# An antibody Fv against an AsnC/Lrp ligand binding domain

The surface this antibody covers is made of loops, neighbouring strands and helices, with hydrophobic side chains set among charged ones. It belongs to a transcription regulator AsnC/Lrp ligand binding domain-containing protein from the DPANN group.

Target sequence: MQMYAMIGVRQTKLKSVLSMIKQLKFIKNVNTVYGEYDIVAELNTRNNDASNSLLKQIRETDGVNTIKTFVVSDAINEKNSIFS

Starting Fv: VH: DVQLQESGPSLVKPSQTLSLTCSVTGDSITSGFWSWIRKFPGNRLEYMGYVPRGESAYYNPSLKSRISITRDTSKNQYYLDLNSVTTEDTATYYCANEALQYWGQGTLVTVSA VL: DIVLTQSPATLSVTPGNSVSLSCRASQSVFNFLHWYQQKSHESPRLLIKYASTRASGIPSRFRGRGRGTRFRLSINSVETEDFGMYFCQQAYKKIDTFGGGTKLEIK

Numbering is sequential along each chain, without an antibody scheme. Binder residues are marked heavy or light, and all others are the target's. Structures and outcomes alike are computed, and none is confirmed by experiment. Each step modifies the running best, initially the starting Fv, and only improvements are carried forward.

## Step 1: heavy E98T

Heavy E98 in CDR-H3 rests against target R46. With threonine, predicted binding is greatly reduced. No reliable pose emerges, so it is only a guess that the shorter, branched side chain fits poorly.

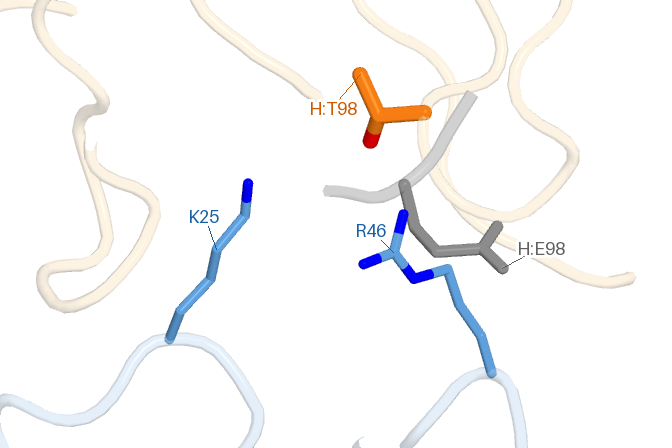
Heavy E98T near K25 and R46, with the old side chain gray, the new one orange and target residues blue. In every panel, a dashed line is a polar contact in that particular model; the description keeps to bonds found in a majority of the models.

## Step 2: light A91S

Light A91 in CDR-L3 grazes target K25. Serine improves predicted binding and joins the running best. It brushes K25 and F26, while light F30 gains contact with K56. Light F32 loses Q57, and heavy R53 its backbone hydrogen bond to N44. These shifts do not clearly explain the gain.

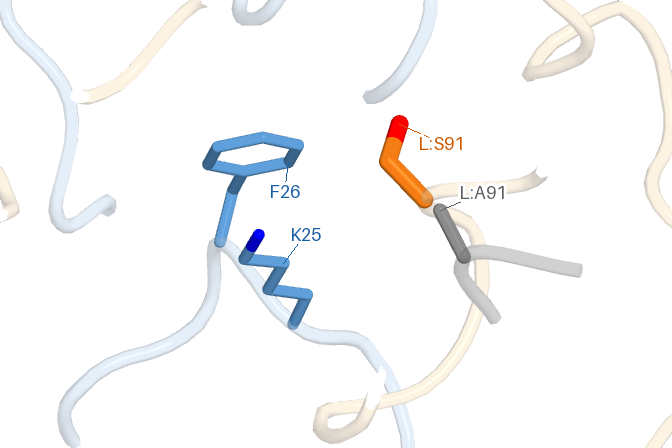
Light A91S with target K25 and F26.

## Step 3: light F30E

In CDR-L1, light F30 lies across the target helix at K56, Q57 and E60. Predicted binding is sharply reduced by glutamate. Only the Q57 contact survives, suggesting that the ring's broad surface matters, and E60 may also repel the new charge.

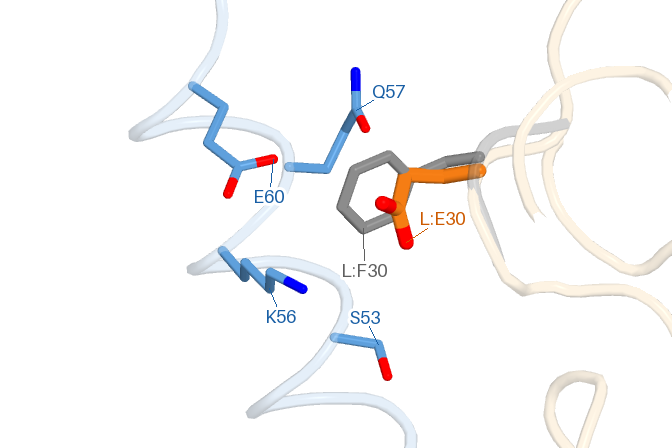
Light F30E with target K56, Q57 and E60.

## Step 4: heavy S31A and heavy F33D

In CDR-H1, heavy S31 hydrogen-bonds to target R46, and heavy F33 meets K25, F26 and N44. Together the replacements strongly reduce predicted binding. Neither new residue holds a steady contact, and heavy D27 loses its salt bridge to R46, although heavy E98 gains bridges to K25 and R46. Lost aromatic packing is a plausible cause, but the two effects cannot be separated.

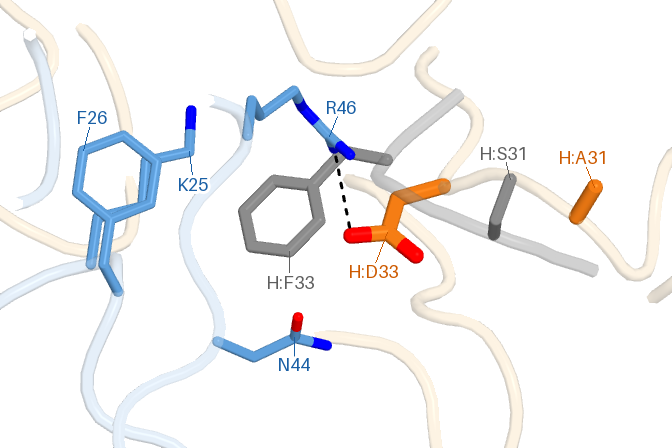
Heavy S31A and F33D with target K25, F26, N44 and R46.

## Step 5: heavy D27K and light Y92L

Heavy D27 in CDR-H1 pairs with target R46. Light Y92 in CDR-L3 touches L24 and Q57 and bonds to K25, backbone to backbone. Predicted binding is much reduced. The complex cannot be placed with confidence; lysine may repel R46, though either replacement could be responsible.

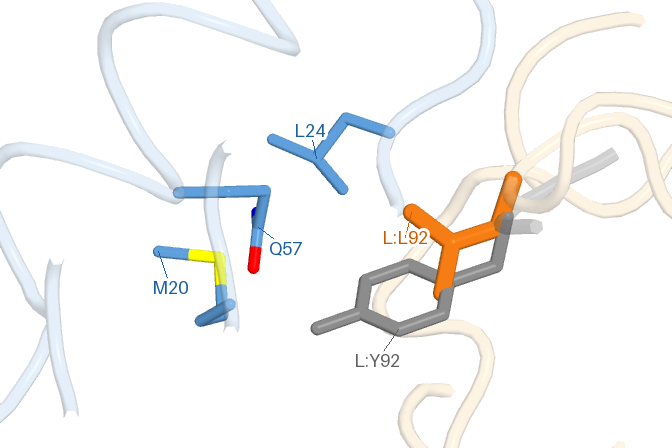
Light Y92L with target M20, L24 and Q57.

## Step 6: heavy G32R and heavy E98S

Heavy G32 in CDR-H1 scarcely reaches target R46, while heavy E98 now lies against F26 and hydrogen-bonds to T45. This pair leaves predicted binding greatly reduced. The arginine finds no steady partner. The serine hydrogen-bonds to R46, but heavy D27 and heavy S31 lose their polar links to it, perhaps because the added positive charge unsettles that region.

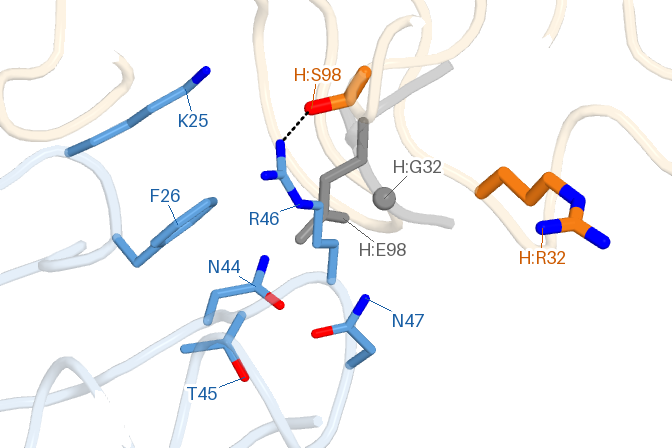
Heavy G32R and E98S with target F26, T45 and R46.

## Step 7: light F30L

Leucine takes the place of the light F30 ring on target K56, Q57 and E60. Predicted binding is severely reduced, with no dependable pose. Taken with the glutamate result, this suggests that the helix favors a flat ring and that hydrophobicity alone is insufficient.

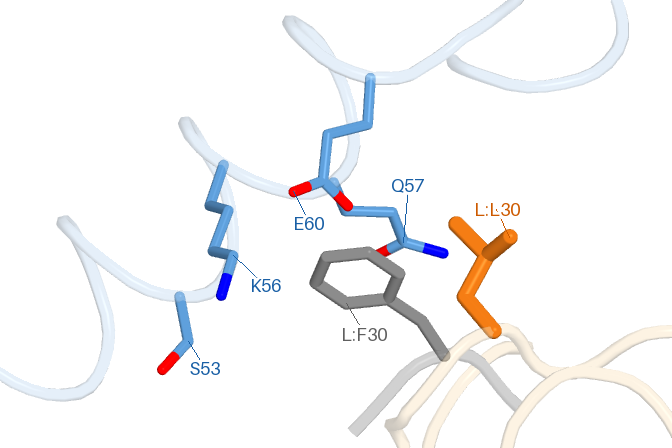
Light F30L with target K56, Q57 and E60.

## Step 8: light Y50N

Light Y50 in CDR-L2 covers target D49, A50 and S53 on the same helix. Asparagine reduces predicted binding by a wide margin. It only skims S53, and the salt bridge from light K49 to D49 is among the contacts lost. It is probably too small to cover this patch.

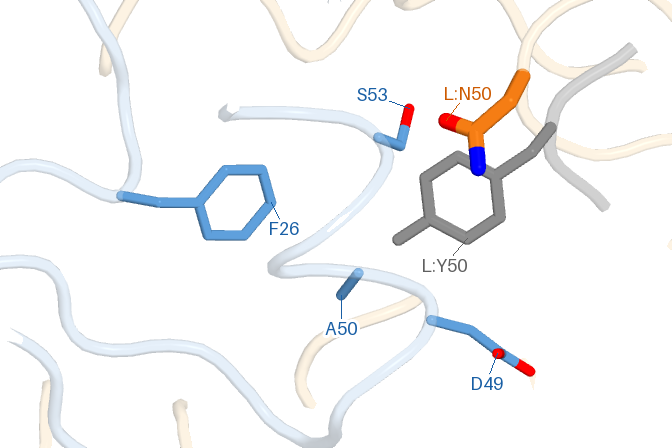
Light Y50N with target D49, A50 and S53.

## Step 9: heavy G32V and light Y50L

Heavy G32 sits at the edge of target R46, and light Y50 spans D49, A50 and S53. With both replaced, predicted binding is greatly reduced. Valine adds no real contact, leucine retains only D49, and heavy-chain links to N44 and R46 disappear. The missing ring, strain where glycine stood, or both may be the cause.

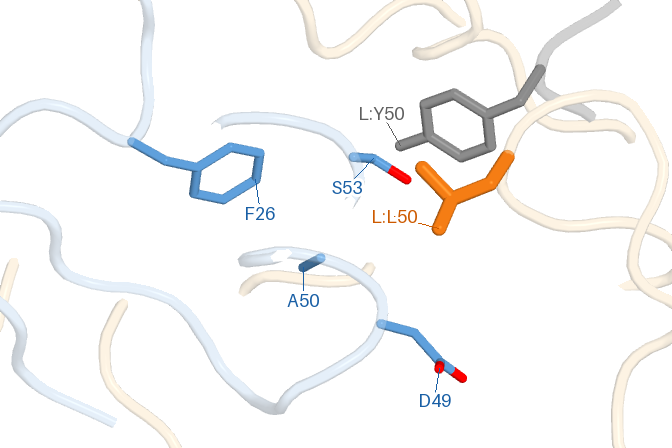
Light Y50L with target D49, A50 and S53.

## Step 10: heavy E55D and light Y50R

Heavy E55 in CDR-H2 touches target K28 and hydrogen-bonds to N44, while light Y50 covers the start of the helix. Predicted binding is heavily reduced, and the pose becomes uncertain. The shorter acid may not reach N44, or arginine may substitute poorly for the ring.

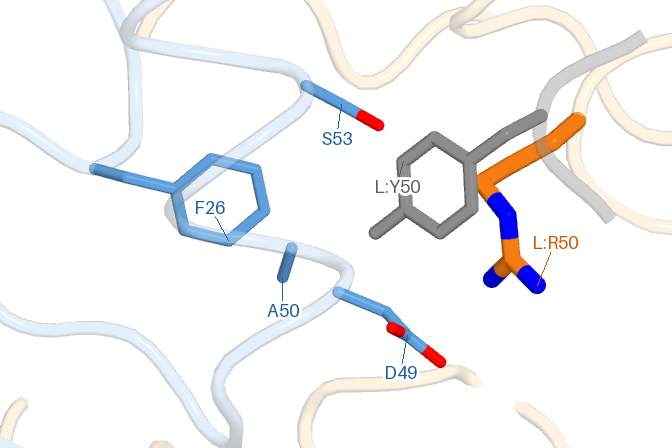
Light Y50R with target D49, A50 and S53.

## Step 11: light D96N

Light D96 in CDR-L3 forms a salt bridge with target K25. The amide greatly reduces predicted binding and yields no trustworthy pose. Because asparagine is nearly the same size as aspartate, the charge is probably what matters.

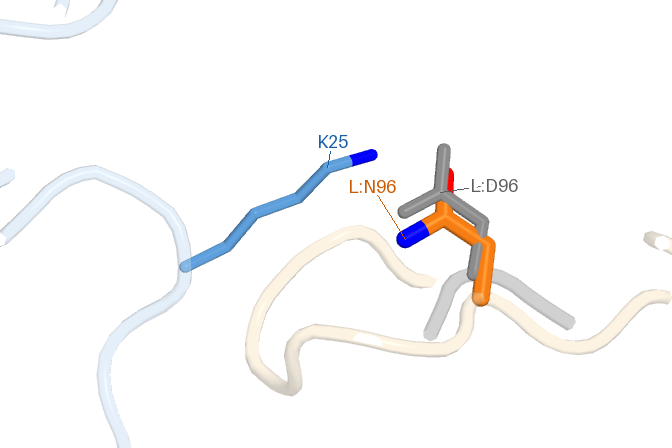
Light D96N with target K25.

## Step 12: heavy R53P and light F30D

Heavy R53 in CDR-H2 lightly touches target Q2 and N44, and light F30 rests on K56, Q57 and E60. Predicted binding is sharply reduced, with no settled arrangement of the complex. This agrees with the earlier losses of that ring, although proline may also distort its own loop.

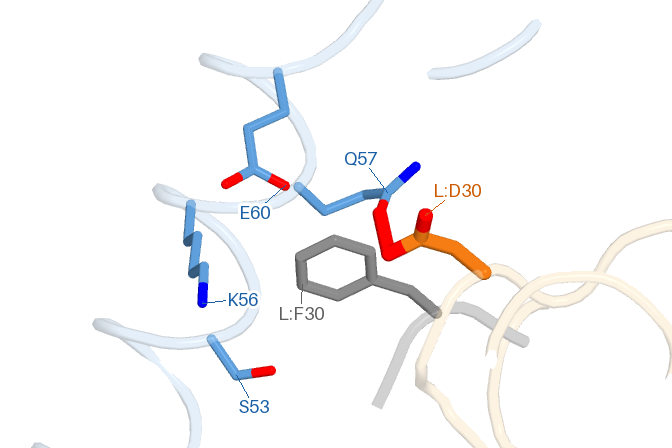
Light F30D with target K56, Q57 and E60.

## Step 13: heavy F33N and light Y92V

Heavy F33 contacts target K25, F26 and N44, and the light Y92 ring contacts L24 and Q57. Predicted binding is essentially unchanged, so the running best stands. Asparagine keeps F26 and hydrogen-bonds to the N44 backbone, while valine keeps only the backbone bond to K25. New hydrogen bonds, also from heavy Y47 and heavy R53, may offset the lost packing.

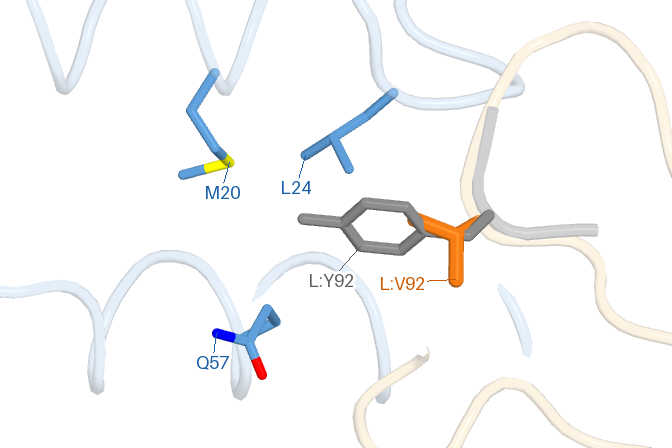
Light Y92V with target M20, L24 and Q57.

## Step 14: heavy F33Y and light Y92H

The same rings, heavy F33 on target K25, F26 and N44 and light Y92 on L24 and Q57, become tyrosine and histidine. Predicted binding is improved, and both are kept. Each preserves its packing and adds a hydrogen bond, tyrosine to the N44 backbone and histidine to Q57. Heavy R53 also regains its bond to N44. Adding polar contacts without giving up surface probably helps, though neither replacement can be credited alone.

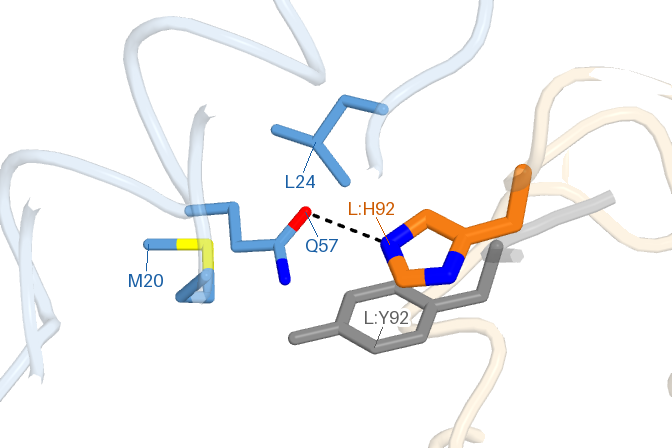
Light Y92H with target M20, L24 and Q57.

## Step 15: heavy S31L

Heavy S31 both touches and hydrogen-bonds to target R46. With leucine, predicted binding is improved, giving a new running best. The hydrogen bond goes but the packing stays, so a larger nonpolar group may suit the arginine's hydrocarbon stem better.

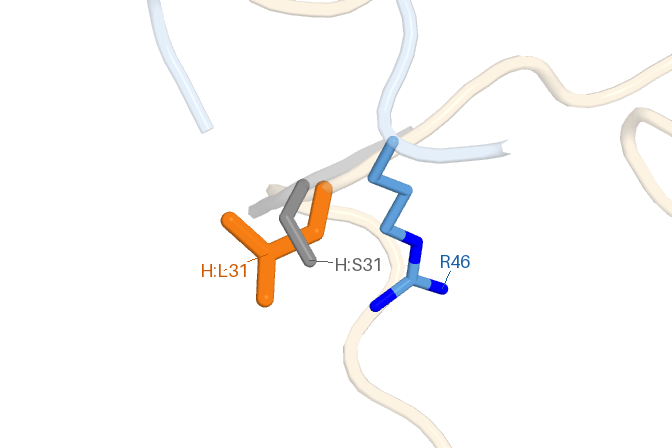
Heavy S31L with target R46.

## Step 16: light F32R and light K93L

Light F32 in CDR-L1 sits against target F26, S53 and L54, and light K93 in CDR-L3 hydrogen-bonds to Q23. The pair improves predicted binding and is carried forward. Arginine hydrogen-bonds to Q57 and to the side chain and backbone of S53, while leucine rests on Q23. Light H92 loses Q57, and heavy Y33 loses a bond to the K25 backbone. The arginine's network may outweigh these losses, but its share is not isolated.

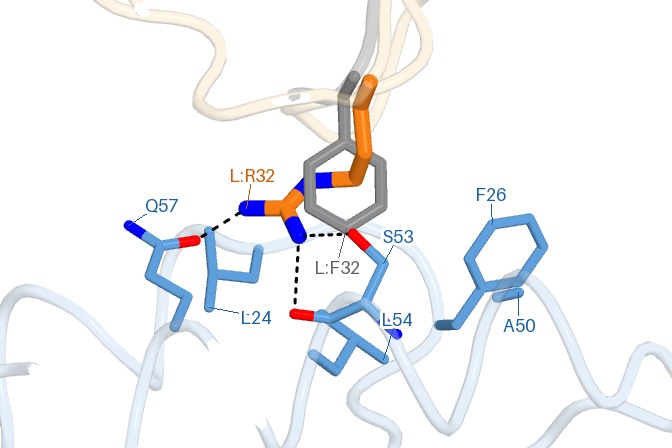
Light F32R with target F26, S53, L54 and Q57.

## The combined replacements

The overall best carries heavy S31L and F33Y with light F32R, A91S, Y92H and K93L. Its predicted binding is greatly improved over the start, and its interface is modelled with confidence.

Final Fv: VH: DVQLQESGPSLVKPSQTLSLTCSVTGDSITLGYWSWIRKFPGNRLEYMGYVPRGESAYYNPSLKSRISITRDTSKNQYYLDLNSVTTEDTATYYCANEALQYWGQGTLVTVSA VL: DIVLTQSPATLSVTPGNSVSLSCRASQSVFNRLHWYQQKSHESPRLLIKYASTRASGIPSRFRGRGRGTRFRLSINSVETEDFGMYFCQQSHLKIDTFGGGTKLEIK

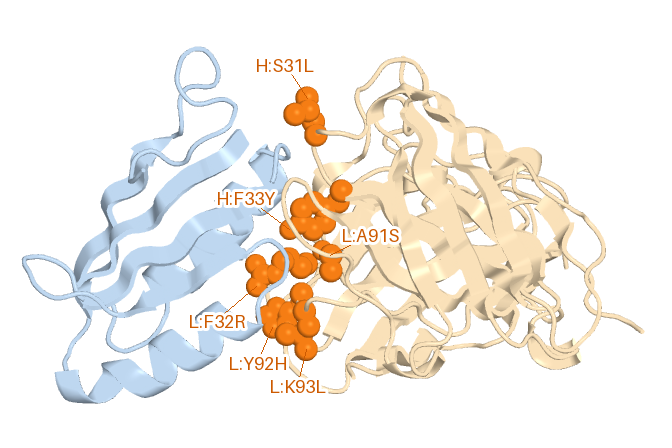
The final complex, with the target pale blue, the binder pale orange and the side chains that differ from the start as orange spheres.

## What this target wants

Around target K25 and R46, the predictions favor acids: most clearly light D96, along with heavy E98 and, less certainly, heavy D27. R46 also favors leucine over serine at heavy 31. Along the helix from D49 to E60, they favor aromatic rings at light 30 and light 50. Serine is preferred to alanine at light 91, for no evident reason.

Paired replacements support a hydrogen-bonding ring at heavy 33 with histidine at light 92, and a long hydrogen-bond donor at light 32 with leucine at light 93. The predictions argue against removing the rings at light 30 or light 50, neutralizing light D96 or shortening heavy E98. Enlarging heavy G32 and placing an acid at heavy 33 are also suspect, though tested only in combination.